Target, the anti-adapter protein IraP (possibly a single domain of it): MKNLIAELLVKLAQKEEEAKELTVQVEALEIVVTALLRHMEHDAQQALIQDIEQAIDQVTPCPPVNDHDAMLLQQYLKKLLRHPRS

Starting design, a 77-residue minibinder: SLALKMLALEIIIYILARMVERGAESEEELEIIERALRIAERTVERHPEFRERLMPIVEEALRLARRKKREVRRRRQ

Computed backbone of the complex, before any changes:
Amino acid sequence: MKNLIAELLVKLAQKEEEAKELTVQVEALEIVVTALLRHMEHDAQQALIQDIEQAIDQVTPCPPVNDHDAMLLQQYLKKLLRHPRS
Amino acid sequence: SLALKMLALEIIIYILARMVERGAESEEELEIIERALRIAERTVERHPEFRERLMPIVEEALRLARRKKREVRRRRQ
Repeated sequence: MKNLIAELLVKLAQKEEEAKELTVQVEALEIVVTALLRHMEHDAQQALIQDIEQAIDQVTPCPPVNDHDAMLLQQYLKKLLRHPRS
Repeated sequence: SLALKMLALEIIIYILARMVERGAESEEELEIIERALRIAERTVERHPEFRERLMPIVEEALRLARRKKREVRRRRQ
């Protein structure tokens, strides 16, 4: 019993560390995407943003678990794409 | 939430691929995009639950970026 609980705690800590690494990688990629969008010419940027929004509406990665998760995905996309600083 | 991070990563890969196809015209931009796609590829490889869905997408995006970089380099010669 005590050894089993210790094994579970070690596995939980490993999963938490893996999740932290994933978060850092995704955040780094978000920064790169935002910087690339800011360097594009305005007309090219607008065309690209429209293209991406249409493609993601047609291709859902995995069926969404529920409508709430689909709404969060849409909000994430709009946040990422809407404010390239001029 | 692991599911949301996977979805975010998929969106990022799609954006990078579309930048290659429609937006990026310079060797420097394409190098940055390729490096970002390599980071995404490594992230997908480290998370087996993402691999089957996202690996083909990131690999195709990498192929496109490398091809486009060669085309841009050839045009500038």

The site was a largely hydrophobic, helical surface of IraP, including L22, L29, V33, L36, I52, L73 and L77, with acidic E21 and D51 and a loop around P61 alongside. The binder met it mainly with its first two helices. All structures and binding outcomes here were computed, not measured.

## Step 1: L4A + T43A

Binder L4 rested on target L72, and T43 on target Q25. With both cut back to alanine, predicted binding was essentially unchanged, and the starting sequence remained the working design. A4 had no consistent contact, while A43 only grazed target L22 and Q25. Neither original side chain seemed essential.

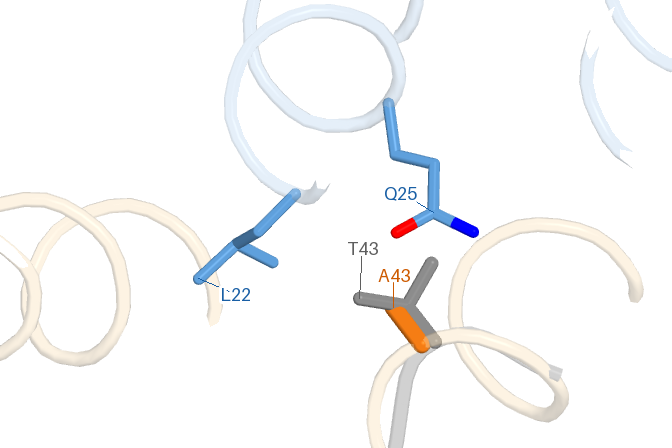
T43A near target L22 and Q25, with the old binder overlaid on the new pose; in close-ups the old side chain is gray, the new one orange and target residues blue. Each close-up shows one of several predicted models, with close polar atoms joined by dashes; the text follows the consensus of the predictions, so the two can differ.

## Step 2: I11K + I15T

In binder helix 1, I11 lay against target L73, Y76 and L77, and I15 against target V33 and I52. The variant ranked far lower and was dropped. No reliable binding pose emerged, plausibly because a charge and a hydroxyl group were costly to bury among these hydrophobic residues.

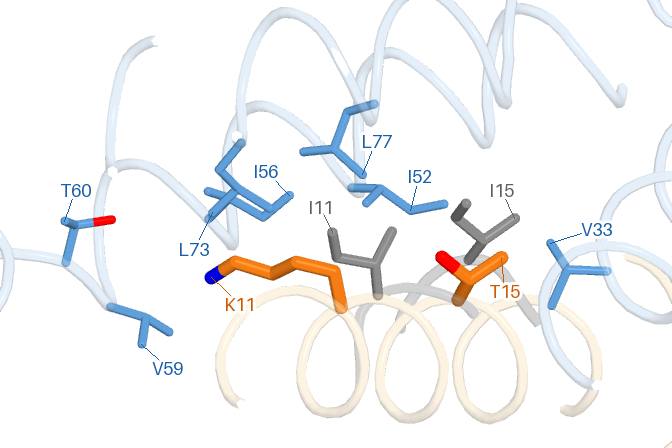
I11K + I15T with target V33, I52, L73 and L77.

## Step 3: R18V + M19I

Binder R18 touched target L48 and formed a salt bridge with D51, while M19 contacted target L36, L37 and L48. Predicted binding improved, and this became the working design. V18 settled against target I52, and I19 lightly brushed the surrounding hydrophobic patch. Binder L4, M6 and L7 also picked up contacts. Compact branched side chains may have seated the helix better, more than offsetting the lost salt bridge.

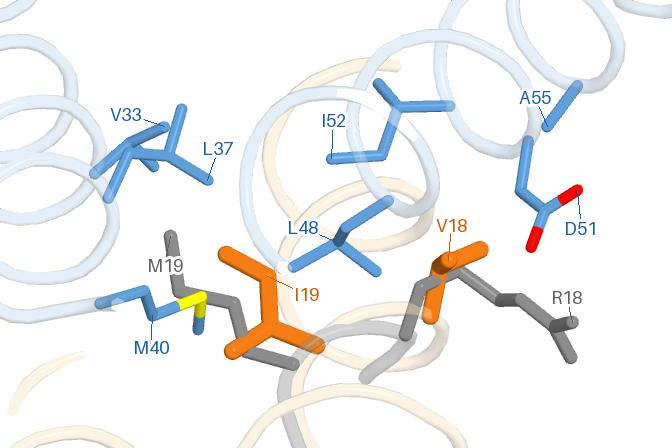
R18V + M19I with target L37, L48, D51 and I52.

## Step 4: E10F + A36R

Binder E10 only skimmed target V59, and A36 in helix 2 did the same to target L29 and V32. The modelled interaction got much weaker, so neither substitution was kept. The complex could not be placed with confidence. Arginine may have crowded a hydrophobic gap, though the acid at binder position 10 could also have mattered.

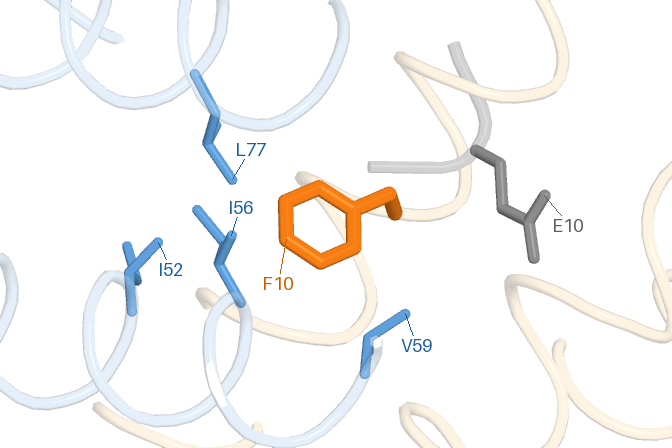
E10F with target I52, I56, V59 and L77.

## Step 5: E29N + I32M

On binder helix 2, E29 leaned on target H39 and I32 on target L36. This pair was predicted to bind far worse and was discarded. N29 touched target L36 instead, and M32 reached both V32 and L36. Those contacts did not explain so large a drop, although losing the acid beside the histidine may have contributed.

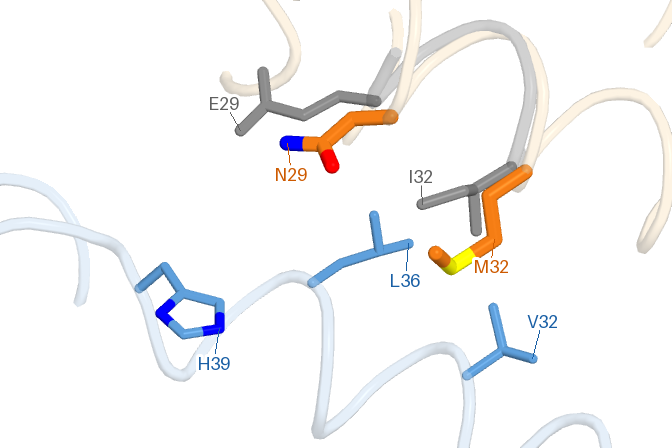
E29N + I32M with target V32, L36 and H39.

## Step 6: I19W + R22Y

Binder I19 sat loosely among target V33, L36, L37, M40, L48 and I52, and R22 made a salt bridge to target D51. Predicted affinity decreased sharply, leaving the working design as it was. There was no dependable pose. Tryptophan may have been too large for the space, and tyrosine could not replace the charge pairing.

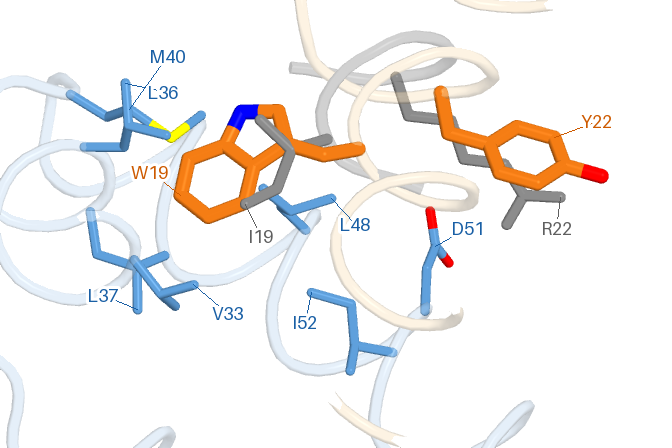
I19W + R22Y with target L36, L37, L48 and D51.

## Step 7: A3Y + I33E

Near the binder's N-terminus, A3 touched target P64, while I33 in helix 2 lay on target L36. The design ranked much lower and was set aside. Y3 contacted target C62 and V65 and hydrogen-bonded to the C62 backbone, but binder L4, L7 and A8 each lost a contact. The ring may have displaced the helix, and E33 left a charge against target L36.

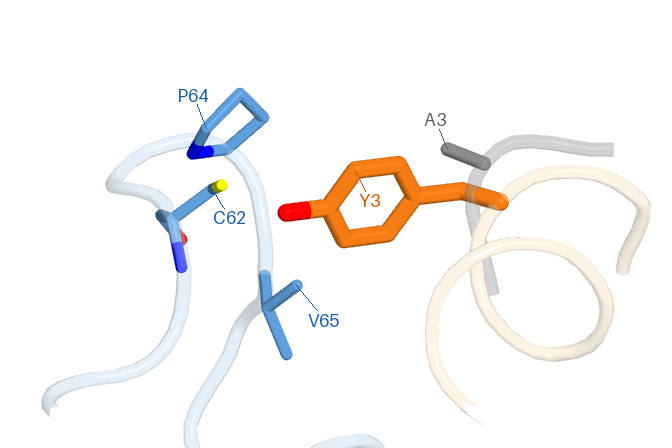
A3Y with target C62, P64 and V65.

## Step 8: E10D + I15W

Binder E10 was in marginal contact with target V59, and I15 nestled against target V33 and I52. Predicted binding was greatly reduced, and the pair was rejected. No convincing pose was found. An oversized tryptophan in the middle of the interface was the likelier cause, but the shorter acid could not be ruled out.

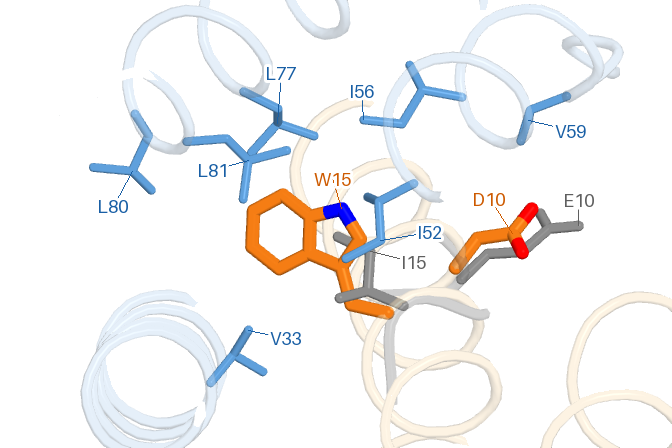
E10D + I15W with target V33, I52, I56 and V59.

## Step 9: I33N + I39L

These helix 2 isoleucines covered target L36 and L29, respectively. The variant was predicted to bind much worse and went no further. Its pose was too uncertain to read contacts from. As in step 7, a polar residue had replaced binder I33, suggesting that target L36 favored a hydrophobic partner, though neither step tested that alone.

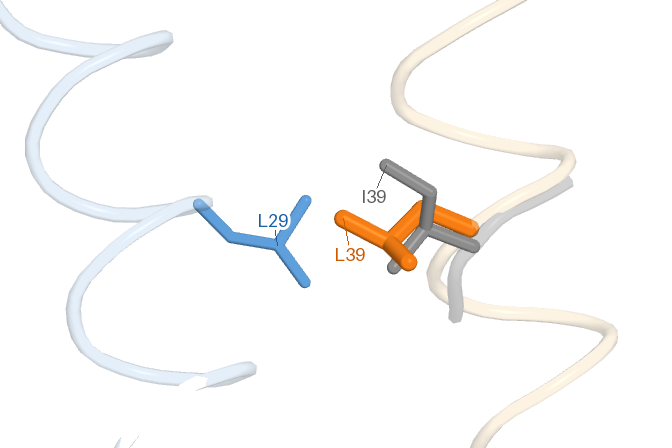
I39L beside target L29, with the variant overlaid on the earlier design's pose.

## Step 10: A8V + R22Y

Binder A8 sat against target L73, and R22 paired with target D51. The modelled interaction weakened greatly, so the working design stood. V8 contacted target Y76 instead, Y22 found no stable partner, and binder A3, M6 and L7 lost contacts. The missing salt bridge was a suspect shared with step 6, but valine may also have pushed helix 1 out of place.

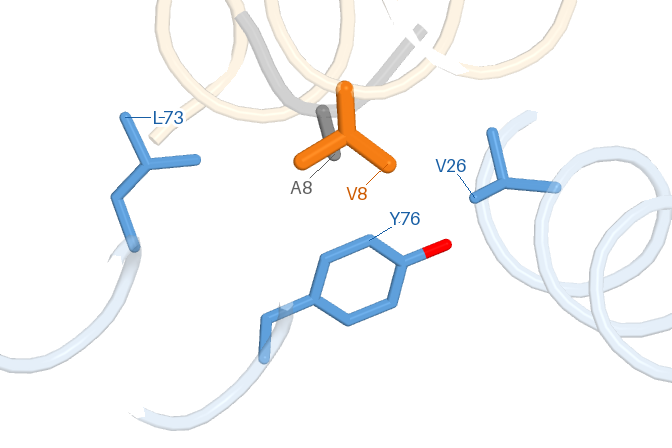
A8V with target V26, L73 and Y76.

## Step 11: L9I + I11G

Binder L9 lightly touched target V26 and L29, whereas I11 was surrounded by target I56, V59, L73 and L77. Predicted affinity decreased, and neither change was retained. I9 made firmer contact with target V26, but G11 scarcely reached L73 and L77. Glycine probably left a cavity, and it also tends to destabilize helices.

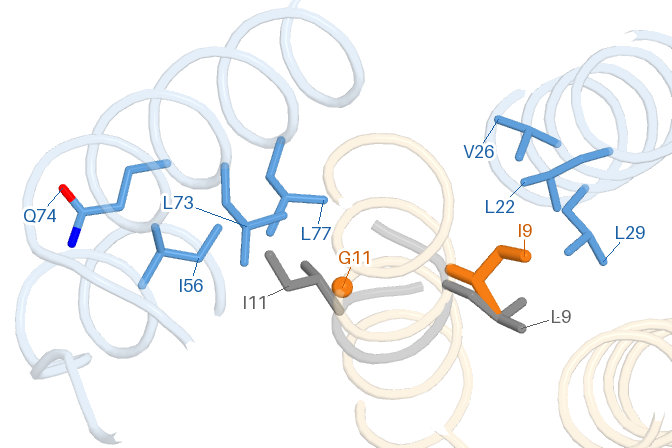
L9I + I11G with target V26, I56, L73 and L77.

## Step 12: Y14R + T43I

Binder Y14 rested on target V59, and T43 touched and hydrogen-bonded to target Q25. The variant ranked higher and became the working design. R14 only grazed V59, while I43 lay against both target L22 and Q25, and binder I19 gained contact with target L37. Covering L22 may have been worth more than the hydrogen bond, although R14 could have contributed too.

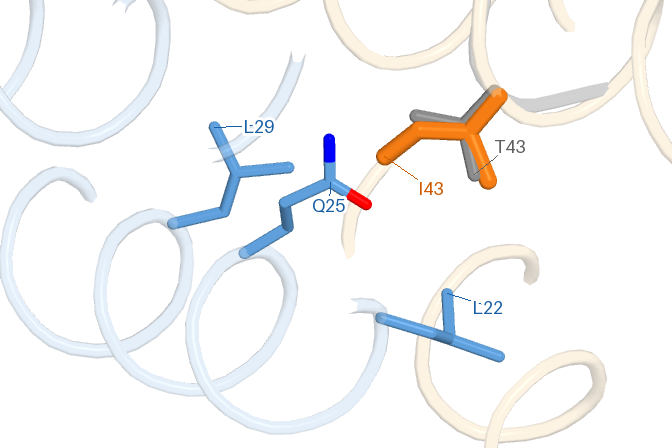
T43I with target L22, Q25 and L29, the old binder overlaid on the new pose.

## Step 13: E10R + V18A

Binder E10 lay at the edge of target V59, and V18 sat on target D51 and I52. Predicted binding fell steeply, and both substitutions were abandoned. The binder shifted, with R10 brushing target T60 and A18 touching L48, while binder A3, L7 and A8 lost contacts. Either the charge reversal or the reduced bulk against target I52 could have unseated it.

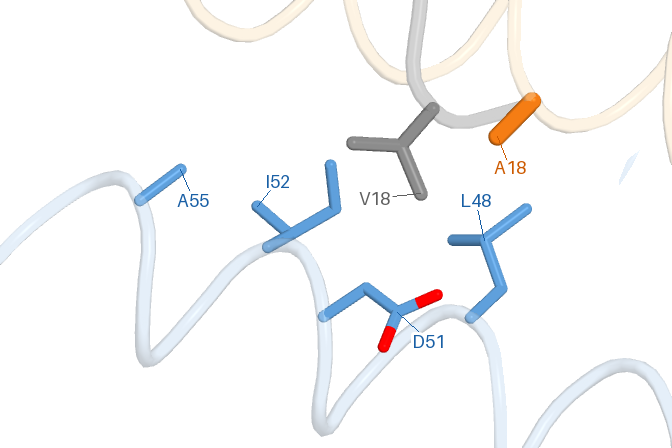
V18A with target L48, D51, I52 and A55.

## Step 14: I39Q + I43F

Binder I39 covered target L29, and I43 contacted target L22 and Q25. This combination was predicted to bind worse and was not carried forward. F43 extended to target E21 as well, but Q39 left L29 and barely reached Q25. Binder K5, I19 and I32 also lost contacts. Uncovering the leucine or accommodating the larger ring may have outweighed the gains.

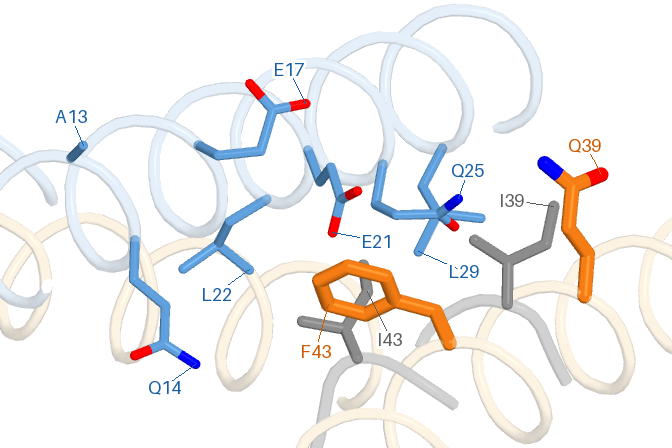
I39Q + I43F with target E21, L22, Q25 and L29.

## Step 15: L7A + E29T

Binder L7 fitted against target A70 and L73, and E29 against target H39. The modelled interaction got weaker, and the working design was kept. A7 retained only L73, while T29 just skimmed target L36. Binder A8 and I11 gained contact with target Y76, suggesting that helix 1 had resettled without the leucine's support.

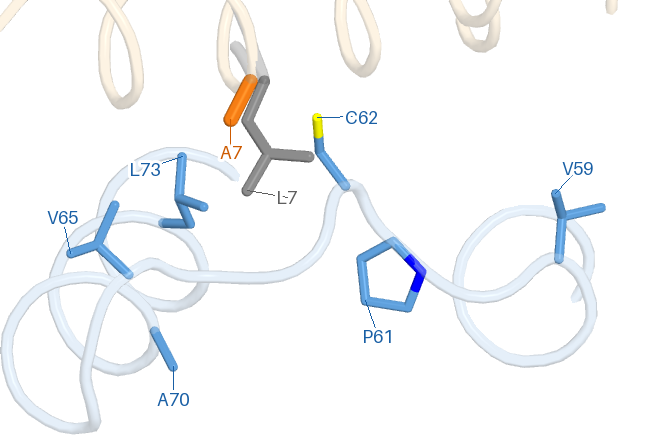
L7A with target P61, A70 and L73.

## Step 16: L16F + S26L

Binder L16 touched target V33, while S26, in the loop after helix 1, had no lasting target contact. Predicted affinity increased, making this the working design. F16 spread across target V32, V33 and L36, and L26 lightly touched H39. The ring's broader hydrophobic coverage was a plausible explanation, though its effect was not separated from that of L26.

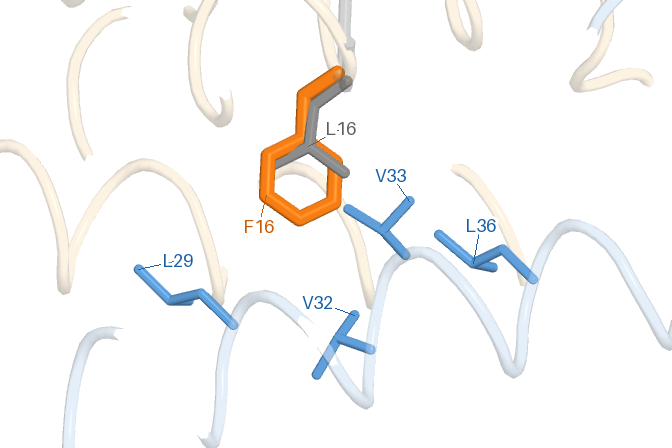
L16F with target L29, V32, V33 and L36.

## Step 17: E10I + L26I

Binder E10 and L26 made only glancing contact with target V59 and H39, respectively. The variant ranked far lower and was dropped. I10 grazed target C62, I26 had no regular partner, and binder A3, L7 and A8 lost contacts. Every variant lacking E10 had now fared much worse in the predictions, always alongside another substitution, and its sparse contacts did not show why.

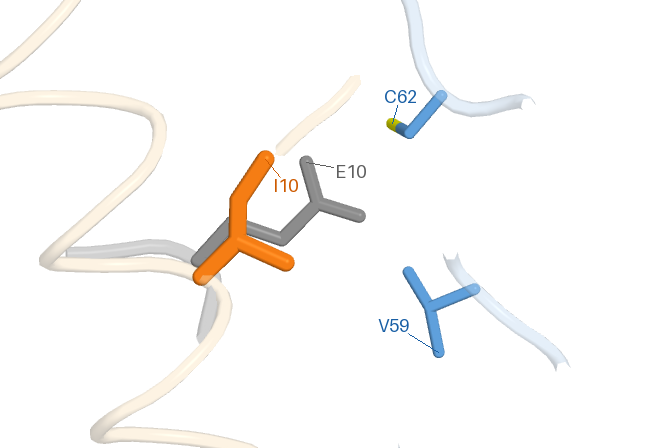
E10I with target V59 and C62.

## Step 18: A3L + R46H

Binder A3 contacted target P64, and R46 formed a salt bridge with target E21. Predicted binding was much reduced, so the pair was discarded. L3 still touched P64, but H46 made no persistent contact. A shorter, mostly neutral histidine probably could not stand in for arginine, although extra bulk at binder position 3 was also a suspect, as in step 7.

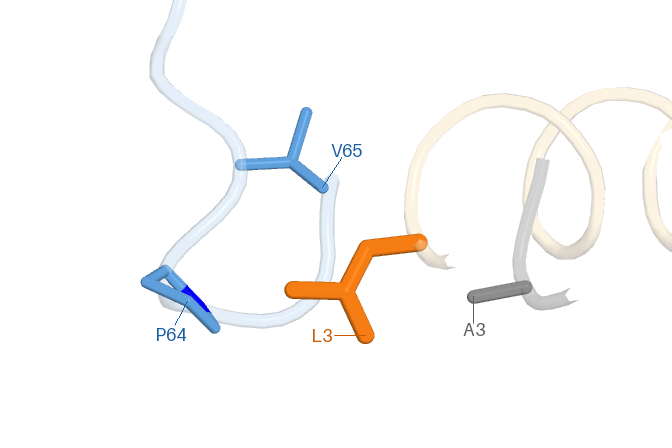
A3L with target P64 and V65.

## Step 19: L7G + V18R

Binder L7 was tucked against target P61, A70 and L73, and V18 against target D51 and I52. The result was predicted to bind worse and was not adopted. R18 restored its salt bridge to D51 and still touched I52, but G7 only skimmed target P61, C62 and L73. The recovered charge pair apparently could not make up for the lost hydrophobic packing.

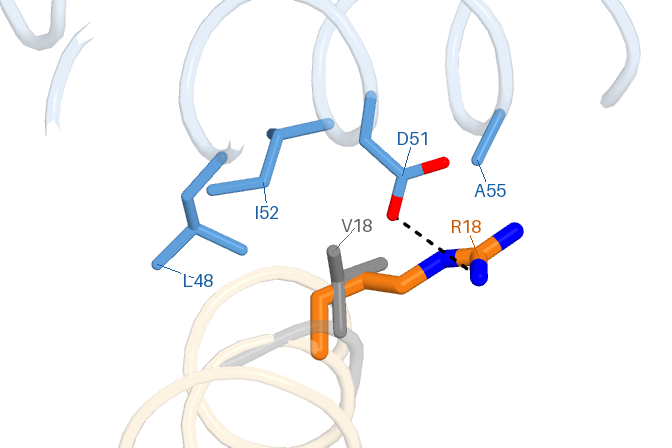
V18R with target L48, D51, I52 and A55.

## The final design

The best design was the one from step 16: SLALKMLALEIIIRIFAVIVERGAELEEELEIIERALRIAERIVERHPEFRERLMPIVEEALRLARRKKREVRRRRQ

It carried Y14R + L16F + R18V + M19I + S26L + T43I, ranked far higher than the start, and had a confidently predicted interface.

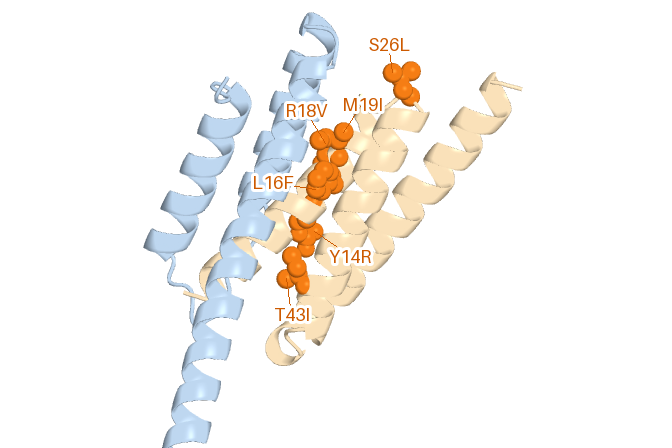
The final complex, with the target pale blue, the binder pale orange and side chains that differ from the start shown as orange spheres.

## What this target wants

The predictions favored a hydrophobic face on binder helix 1. That meant L7 against target P61, A70 and L73, I11 among target I56, V59, L73 and L77, and I15 against target V33, I52 and I56. They also favored an aromatic F16 over target V32, V33 and L36, with compact V18 and I19 at target I52. On helix 2, the preferred pattern was binder I32 and I33 on target L36, and I43 on target L22 and Q25.

At the margins, the predictions favored keeping binder R22 paired with target D51 and R46 with target E21. Binder E10, E29 and I39, and small residues at binder positions 3 and 8, also looked worth preserving.

The changes to avoid, by the same predictions, were polar residues at binder positions 11, 15 and 33, truncation at 7 or 11, and tryptophan at 15 or 19. Since every step changed two residues, these position-by-position preferences remained inferences.